Designing a nanobody against a Bacillota Holliday junction resolvase

A protein surface that mixes charged side chains, exposed backbone and nonpolar patches poses a problem of chemical matching. Covering nonpolar atoms is generally favorable, but each polar group that loses its water needs a new partner. The site considered here, on a Holliday junction resolvase from Bacillota, spreads such a mixture across helices, strands and loops. The binder is a 120-residue nanobody. All structures and outcomes below are computed predictions rather than measurements, and real binding may differ.

Target sequence: MAKSEGQVRSRKQEQRITRSLKEIGMQARTQMASGSLWFAKSDVVSDLFQIEAKTRAKASKTMSIKKEWMDKIGQEAFEEGKLPALAFSFGDSTDYFVLKDQDFLALIEELIELRKRGEQDA

Starting nanobody: QGQLVESGGGLVQPGGSLRLSCADAGDISTALMLAWYRQAPGKERELVARIILPSLTNYADFVKGRFTISRDNAKSTLYLQMNSLKPEDTAMYYCARRLFGQIDPGDLYWGQGTRVTVSA

Computed backbone of the complex, before any changes:
């Protein structure tokens, strides 16, 4: 049975995200929800993030983000000891990431601390 | 790899306090995430509190400000200060750490657990 166009696009999105994470040195893999809708939802997991991926079945210039998506991935990530992220695309190969403000700032804080430590050790 | 060893559990009355400790023979400063989980009989383990990255702390909703997670890198020890304890906090409490490269729950390093019983 041939996969639907939406299933192919969703699979391509999750593979693209997983590859990008691995290229920067993270451990990552795809995780598919079985028996789910026609592909609007897929997961990528890594050692730091639990990622919910959303893409349009057709290319579009707009996308609405539902708070319930953020709440759901937030609870899942918390339970797994990870940070939540929503990844979305407008049907093309560019992915955008939504993070909570506190998580985004914590990542920047870590970067700053690592730079300070490296300068002191140098 | 060091082993995680929890201590500080016990029997307390409702409203009481306990401080749990988790000693790590390794170096907790290298962990990506440090956490306390709990498991009541017949239930799945659930996250209670975590520290991820150097300072980001988060708590399960049921904590409601009653618990505080902290760490002392010099002593390689993770703590959970538990105040205003309730009977529903009765569980085995586990510390856990996630290192870089660990993706799955089964990849976490776990301690043996310390029992907390809250009853009148």
């Amino acid at each position: 049975m041939a996969k639907s166009e939406g299933q192919v696009r969703s699979r391509k999105q999750e593979q693209r995200i997983t590859r990008s994470l691995k290229e920067i040195g993270m451990q990552a893999r795809t995780q598919m929800a079985s028996g789910s809708l026609w592909f609007a939802k897929s997961d990528v997991v890594s050692d730091l993030f639990q990622i919910e991926a959303k893409t349009r079945a057709k290319a579009s210039k707009t996308m609405s983000i539902k708070k319930e998506w953020m709440d759901k991935i937030g609870q899942e990530a918390f339970e797994e000891g990870k940070l939540p992220a929503l990844a979305f695309s407008f049907g093309d190969s560019t992915d955008y990431f939504v993070l909570k403000d506190q998580d985004f700032l914590a990542l920047i804080e870590e970067l700053i601390e690592l730079r300070k430590r490296g300068e002191q050790d140098a | 790899q060091g082993q995680l060893v929890e201590s500080g559990g016990g029997l307390v009355q409702p409203g009481g306090s306990l401080r749990l400790s988790c000693a790590d023979a390794g170096d907790i400063s290298t962990a990506l995430m440090l956490a306390w989980y709990r498991q009541a009989p017949g239930k799945e383990r659930e996250l209670v509190a975590r520290i991820i990255l150097p300072s980001l702390t988060n708590y399960a909703d049921f904590v409601k400000g009653r618990f505080t997670i902290s760490r002392d890198n010099a002593k390689s020890t993770l703590y959970l200060q538990m105040n205003s304890l309730k009977p529903e906090d009765t569980a085995m409490y586990y510390c856990a750490r996630r290192l870089f490269g660990q993706i799955d729950p089964g990849d976490l390093y776990w301690g043996q657990g310390t029992r907390v019983t809250v009853s009148a």

Residues are numbered sequentially along each chain, without an antibody numbering scheme. Substitutions are always in the binder, and each variant is compared with the working design, the best one so far.

1. L32W/I103D changes two loops. In CDR1, L32 rests against target D47 and L48. In CDR3, I103 contacts target Q27, A28, V45 and S46, and its backbone hydrogen-bonds to target K82. The pair is expected to hurt and is dropped. The binder cannot be placed reliably, so contacts offer no explanation, and either the added bulk or the new charge could be responsible.

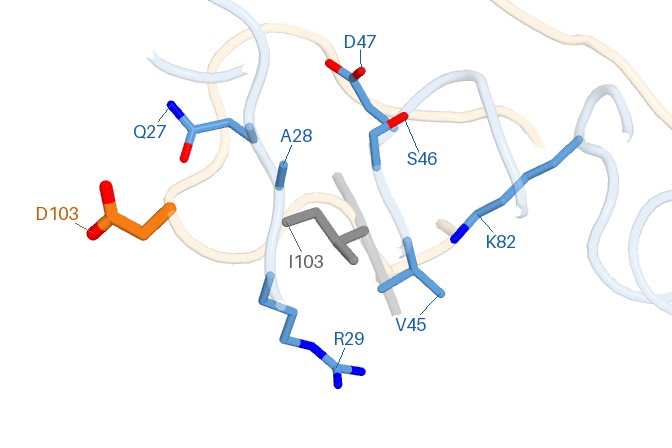
I103D is overlaid on the earlier design's pose, with the old side chain gray, the new one orange, and target residues including Q27, A28, V45 and S46 blue. The close-ups each come from a single predicted structure, whose polar contacts are dashed; the discussion ignores those that don't recur across predictions.

2. L56N replaces a CDR2 leucine lying against the target's helical residues D103 and A106. The modelled interface improves, and this becomes the working design. The asparagine still touches target A106 and adds hydrogen bonds to target D103 and the backbone of target Q102, so it probably satisfies polar groups that leucine could only cover. Elsewhere, binder R98 gains hydrogen bonds to the backbone of target D47 and G81.

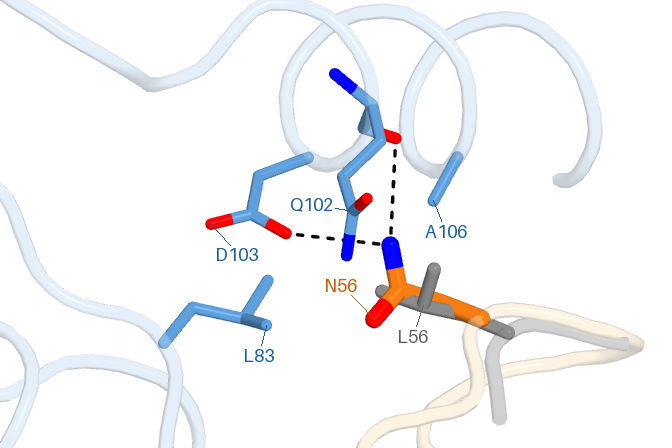
L56N is shown with target L83, Q102, D103 and A106.

3. F100R/I103L alters CDR3, where F100 only grazes target D47 and I103 covers target Q27, A28, V45 and S46. The modelled interface is about as good as before, and the working design stays. The arginine forms a salt bridge with target E110, while the leucine trades target V45 for D47. The cost of desolvating the charges may offset the bridge, though the two substitutions cannot be judged separately.

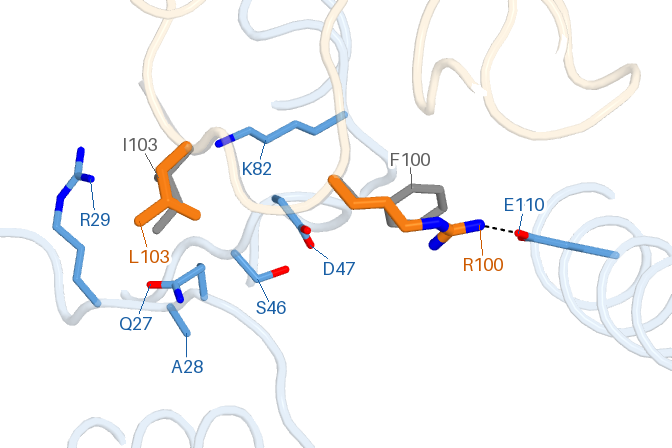
F100R/I103L appears with target residues including Q27, A28, S46, D47 and E110.

4. Q102N shortens a CDR3 side chain that has only marginal contact with target D47. It is expected to make little difference and is not kept. The asparagine is just as peripheral, which suggests that neither amide contributes much.

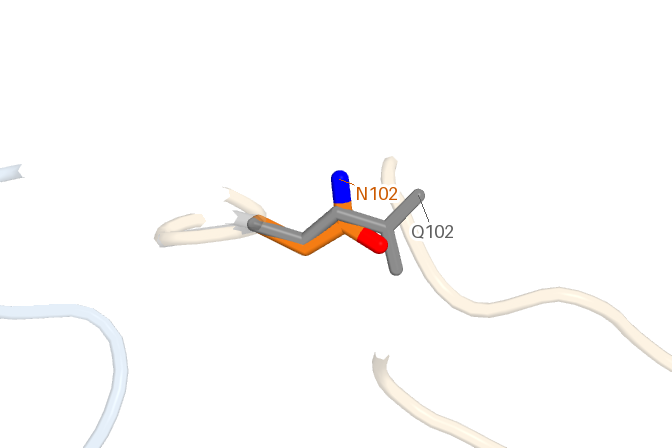
Q102N is shown with no target residue near enough to draw.

5. I52N puts an amide in place of a CDR2 isoleucine nestled against target K82 and L83. The substitution is expected to hurt, so isoleucine stays. The asparagine touches target L83 and hydrogen-bonds to the backbone of target G81, but binder R98 loses its bonds to the backbone of target D47 and G81. The new bond apparently does not repay the lost nonpolar contact and the disturbance nearby.

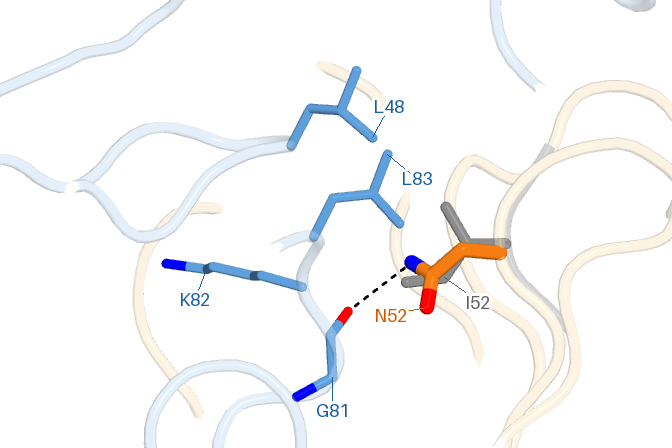
I52N is drawn beside target L48, G81, K82 and L83.

6. N56Q lengthens the asparagine that touches target A106 and bonds to target D103 and the backbone of target Q102. The modelled interface deteriorates, and asparagine is retained. Glutamine keeps the other contacts but misses that backbone bond, and binder R98 again loses its bonds to target D47 and G81. The reach of the amide seems to matter as well as its polarity.

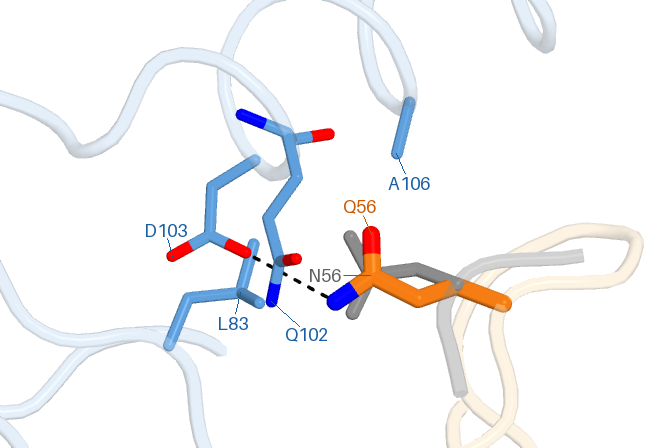
N56Q appears with target L83, Q102, D103 and A106.

7. F100Y/I103M changes the phenylalanine that brushes target D47 and the isoleucine over target Q27, A28, V45 and S46. Together they are expected to help, and both enter the working design. The tyrosine lightly touches target D47 and E110. The methionine contacts target Q27, A28, S46 and D47 and keeps the backbone bond to target K82. Leucine had the same partners in variant 3, so these alone do not explain the gain. A flexible methionine may fit more closely, but the tyrosine could also contribute.

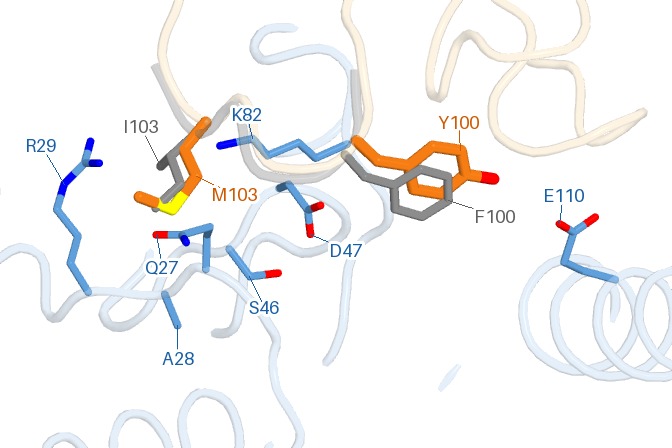
F100Y/I103M is shown with target residues including Q27, A28, S46, D47 and E110.

8. G101D adds a side chain to a CDR3 glycine whose backbone hydrogen-bonds to target D47. The modelled interface deteriorates, so glycine remains. The aspartate preserves the bond and reaches target Q27, but its carboxylate sits close to that of target D47. Repulsion between them is the likely cost.

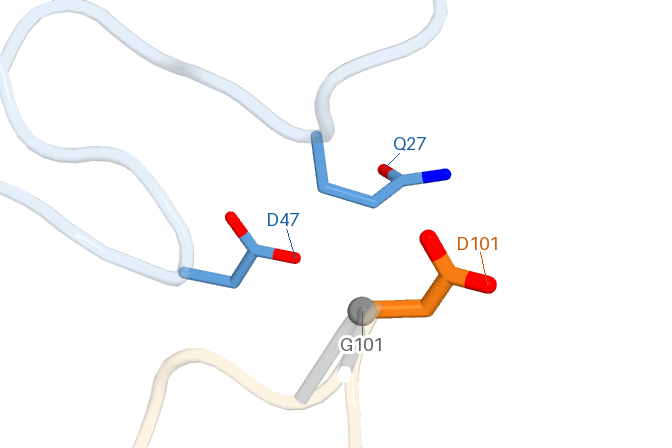
G101D is drawn with target Q27 and D47.

9. L32N replaces the CDR1 leucine that leans on target D47 and L48. This is expected to hurt and is not adopted. The asparagine bonds to the backbone of target D47 but gives up the leucine's packing, while binder R98 loses its own bond to that backbone. The exchange that helped at binder position 56 probably removes useful nonpolar surface here.

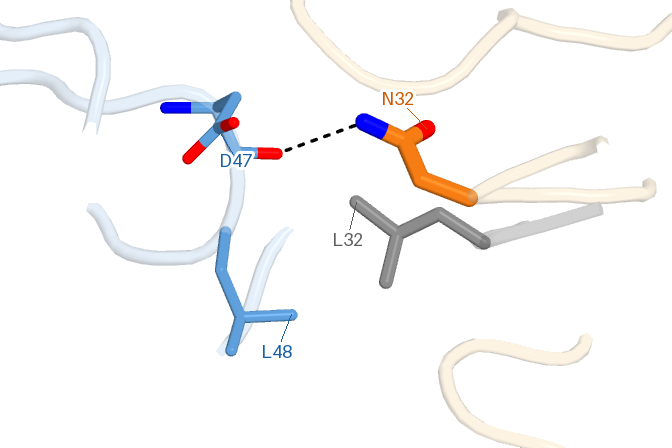
L32N appears beside target D47 and L48.

10. N56L/M103E replaces the asparagine bonded to target Q102 and D103, and the methionine covering target Q27, A28, S46 and D47. The modelled interface deteriorates sharply, and neither substitution is kept. No dependable binding geometry emerges. Restoring leucine reverses the favorable step of variant 2, and the glutamate plausibly adds a penalty by bringing negative charge near target D47.

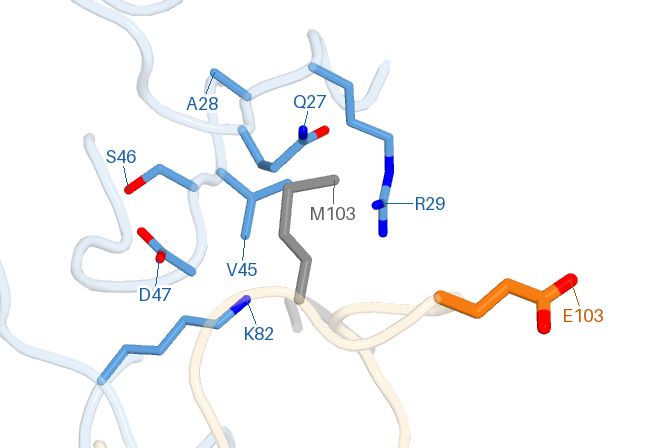
M103E is overlaid on the earlier design's pose, near target residues including Q27, A28, S46 and D47.

11. L53W enlarges a CDR2 leucine seated among target L48, A106 and L107. It is expected to hurt considerably, and leucine stays. The tryptophan touches target L48, L107 and E110 but loses A106. Binder S55 also loses its hydrogen bond to target E109, and binder N56 its contact with target A106. The large ring probably pushes CDR2 out of its fit against the helix.

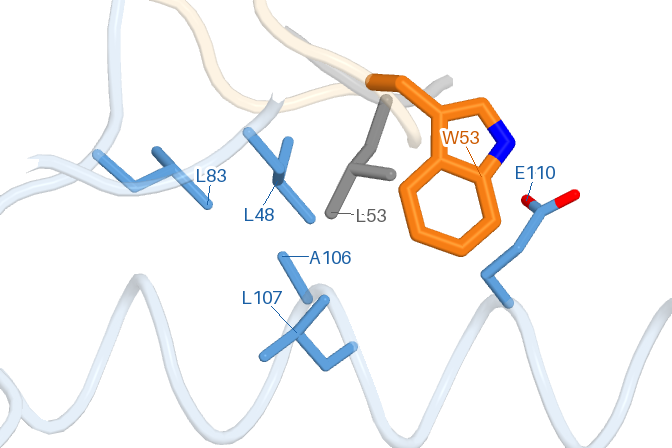
L53W is shown among target L48, L83, A106, L107 and E110.

12. L53I/M103E changes that same leucine, next to target L48, A106 and L107, along with the methionine over target Q27, A28, S46 and D47. The pair is expected to hurt greatly and is discarded. The predicted placement is too uncertain to read contacts from. Glutamate is shared with variant 10 and is the natural suspect, although a β-branched isoleucine may also fit poorly.

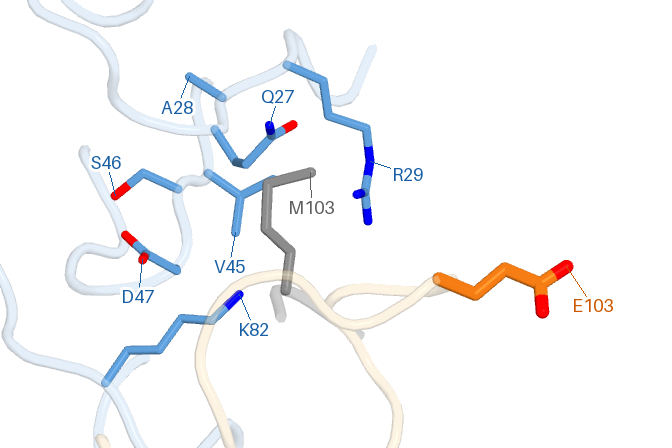
M103E from this variant is superimposed on the earlier design's pose, with target residues including Q27, S46, D47 and K82.

13. R50K/I52L makes two conservative substitutions in CDR2. Binder R50 skims target F78, K82 and L83, while I52 sits against the latter two. The modelled interface deteriorates markedly, leaving the working design unchanged. Yet the lysine contacts target F78 and G81 and bonds to the backbone of target K82, and the leucine adds target L48. These contacts do not explain the result, a reminder that touching more residues need not make a better design.

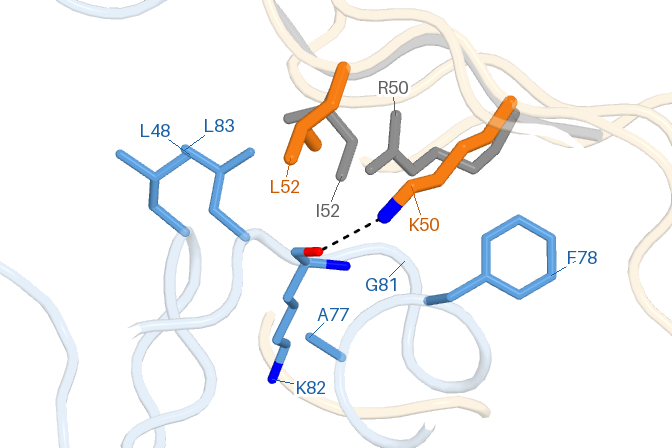
R50K/I52L is drawn with target L48, A77, F78, G81, K82 and L83.

14. Q102K/D104W replaces the CDR3 glutamine at the fringe of target D47 and the aspartate that forms a salt bridge with target R29. The combination is expected to hurt and is set aside. The lysine stays peripheral, and the tryptophan lies against target R29 and V45. Loss of the salt bridge is the likeliest cause, though no variant isolates it.

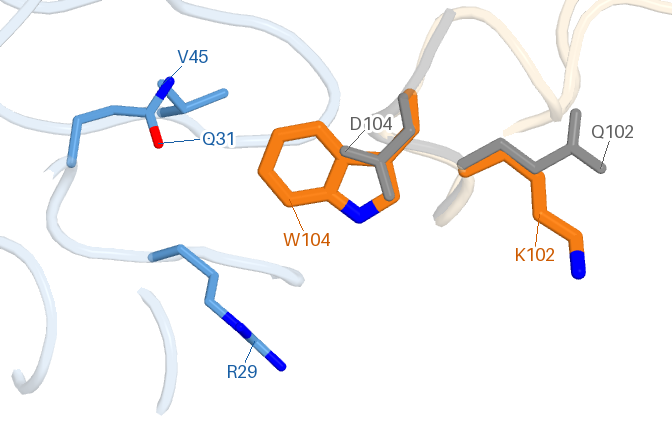
Q102K/D104W appears with target R29, Q31 and V45.

15. Y100R/M103D changes the tyrosine that grazes target D47 and E110 and the methionine against target Q27, A28, S46 and D47. The modelled interface deteriorates severely, and both are dropped. The binder has no reliable predicted position. Arginine at binder position 100 was tolerated alongside leucine in variant 3, which points toward the aspartate, probably because an acid is costly to bury near target D47.

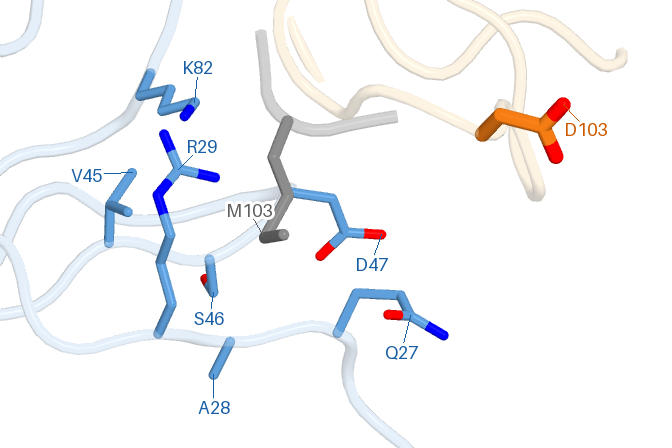
M103D is laid over the earlier design's pose, beside target residues including Q27, A28, S46 and D47.

16. P54R replaces a CDR2 proline that touches target E110. The modelled interface improves, and arginine joins the working design. It extends along target E109, E110 and E113 and forms a salt bridge with E110. A long, positive side chain likely suits this acidic stretch of helix, although removing proline may also let the loop adjust.

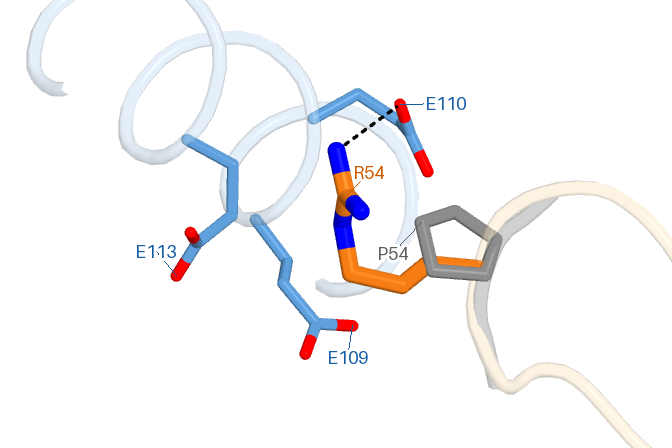
P54R is shown with target E109, E110 and E113.

17. L32H puts an imidazole where leucine meets target D47 and L48. The substitution is expected to hurt, so leucine remains. The histidine keeps both contacts and bonds to the backbone of target D47, while binder R98 loses its bond there, as in variant 9. A polar residue here may compete with binder R98 for the same partner.

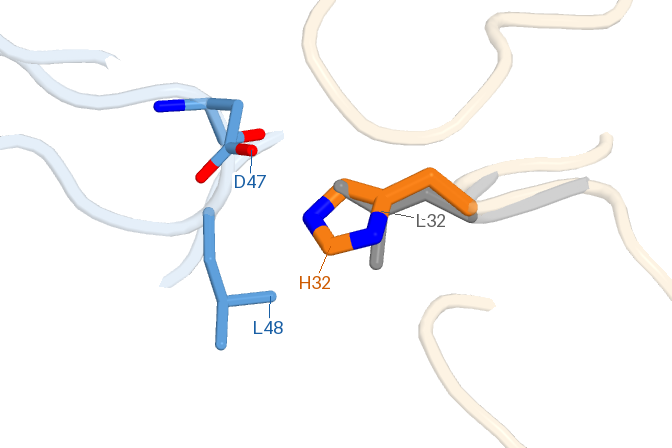
L32H is drawn beside target D47 and L48.

18. T57S removes a methyl group from a CDR2 threonine that scarcely reaches target Q102. The modelled interface holds about level, and the substitution is not carried forward. The serine's backbone bonds to target Q102, and binder N56 shifts its bond from that residue's backbone to its side chain. The two arrangements appear roughly equivalent.

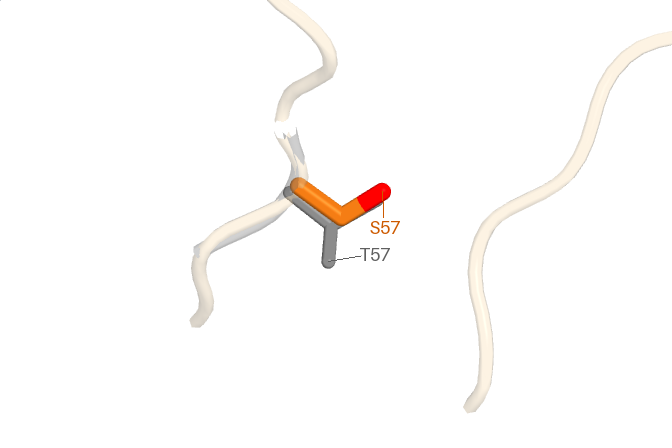
T57S is shown with no target residue within drawing distance.

The best design overall is variant 16, which carries P54R/L56N/F100Y/I103M. Its interface is predicted with confidence and is greatly improved over the start.

Final nanobody: QGQLVESGGGLVQPGGSLRLSCADAGDISTALMLAWYRQAPGKERELVARIILRSNTNYADFVKGRFTISRDNAKSTLYLQMNSLKPEDTAMYYCARRLYGQMDPGDLYWGQGTRVTVSA

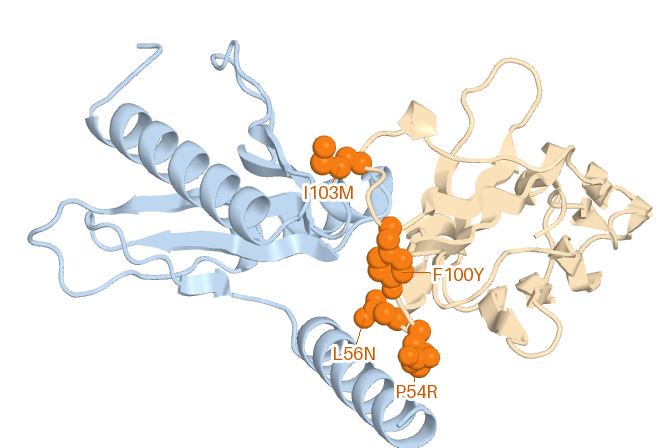
The whole final complex has the target in pale blue, the binder in pale orange, and side chains that differ from the start as orange spheres.

Against this target, the predictions favor medium-sized nonpolar side chains flanked by well-placed polar ones. Binder L32, I52 and L53 cover the region around target L48, L83 and A106, while framework L47 and A60 and CDR2 N58 meet target F78. Binder position 103 is best served by an uncharged, nonpolar side chain, and methionine paired with binder Y100 is the best combination tried.

Along the target helix, the predictions favor arginine at binder position 54 facing the glutamates and the short amide of asparagine at 56, with binder S55 bonded to target E109. In CDR3, they favor keeping the bonds from R98 to the backbone of target D47 and G81, glycine at 101, and probably the salt bridge from D104 to target R29.

They disfavor acids at binder position 101 and apparently at 103, both near target D47, as well as tryptophan at 53, the R50K/I52L pair, and polar replacements at 32 or 52. A new hydrogen bond is most likely to help when the packing and bonds around it survive.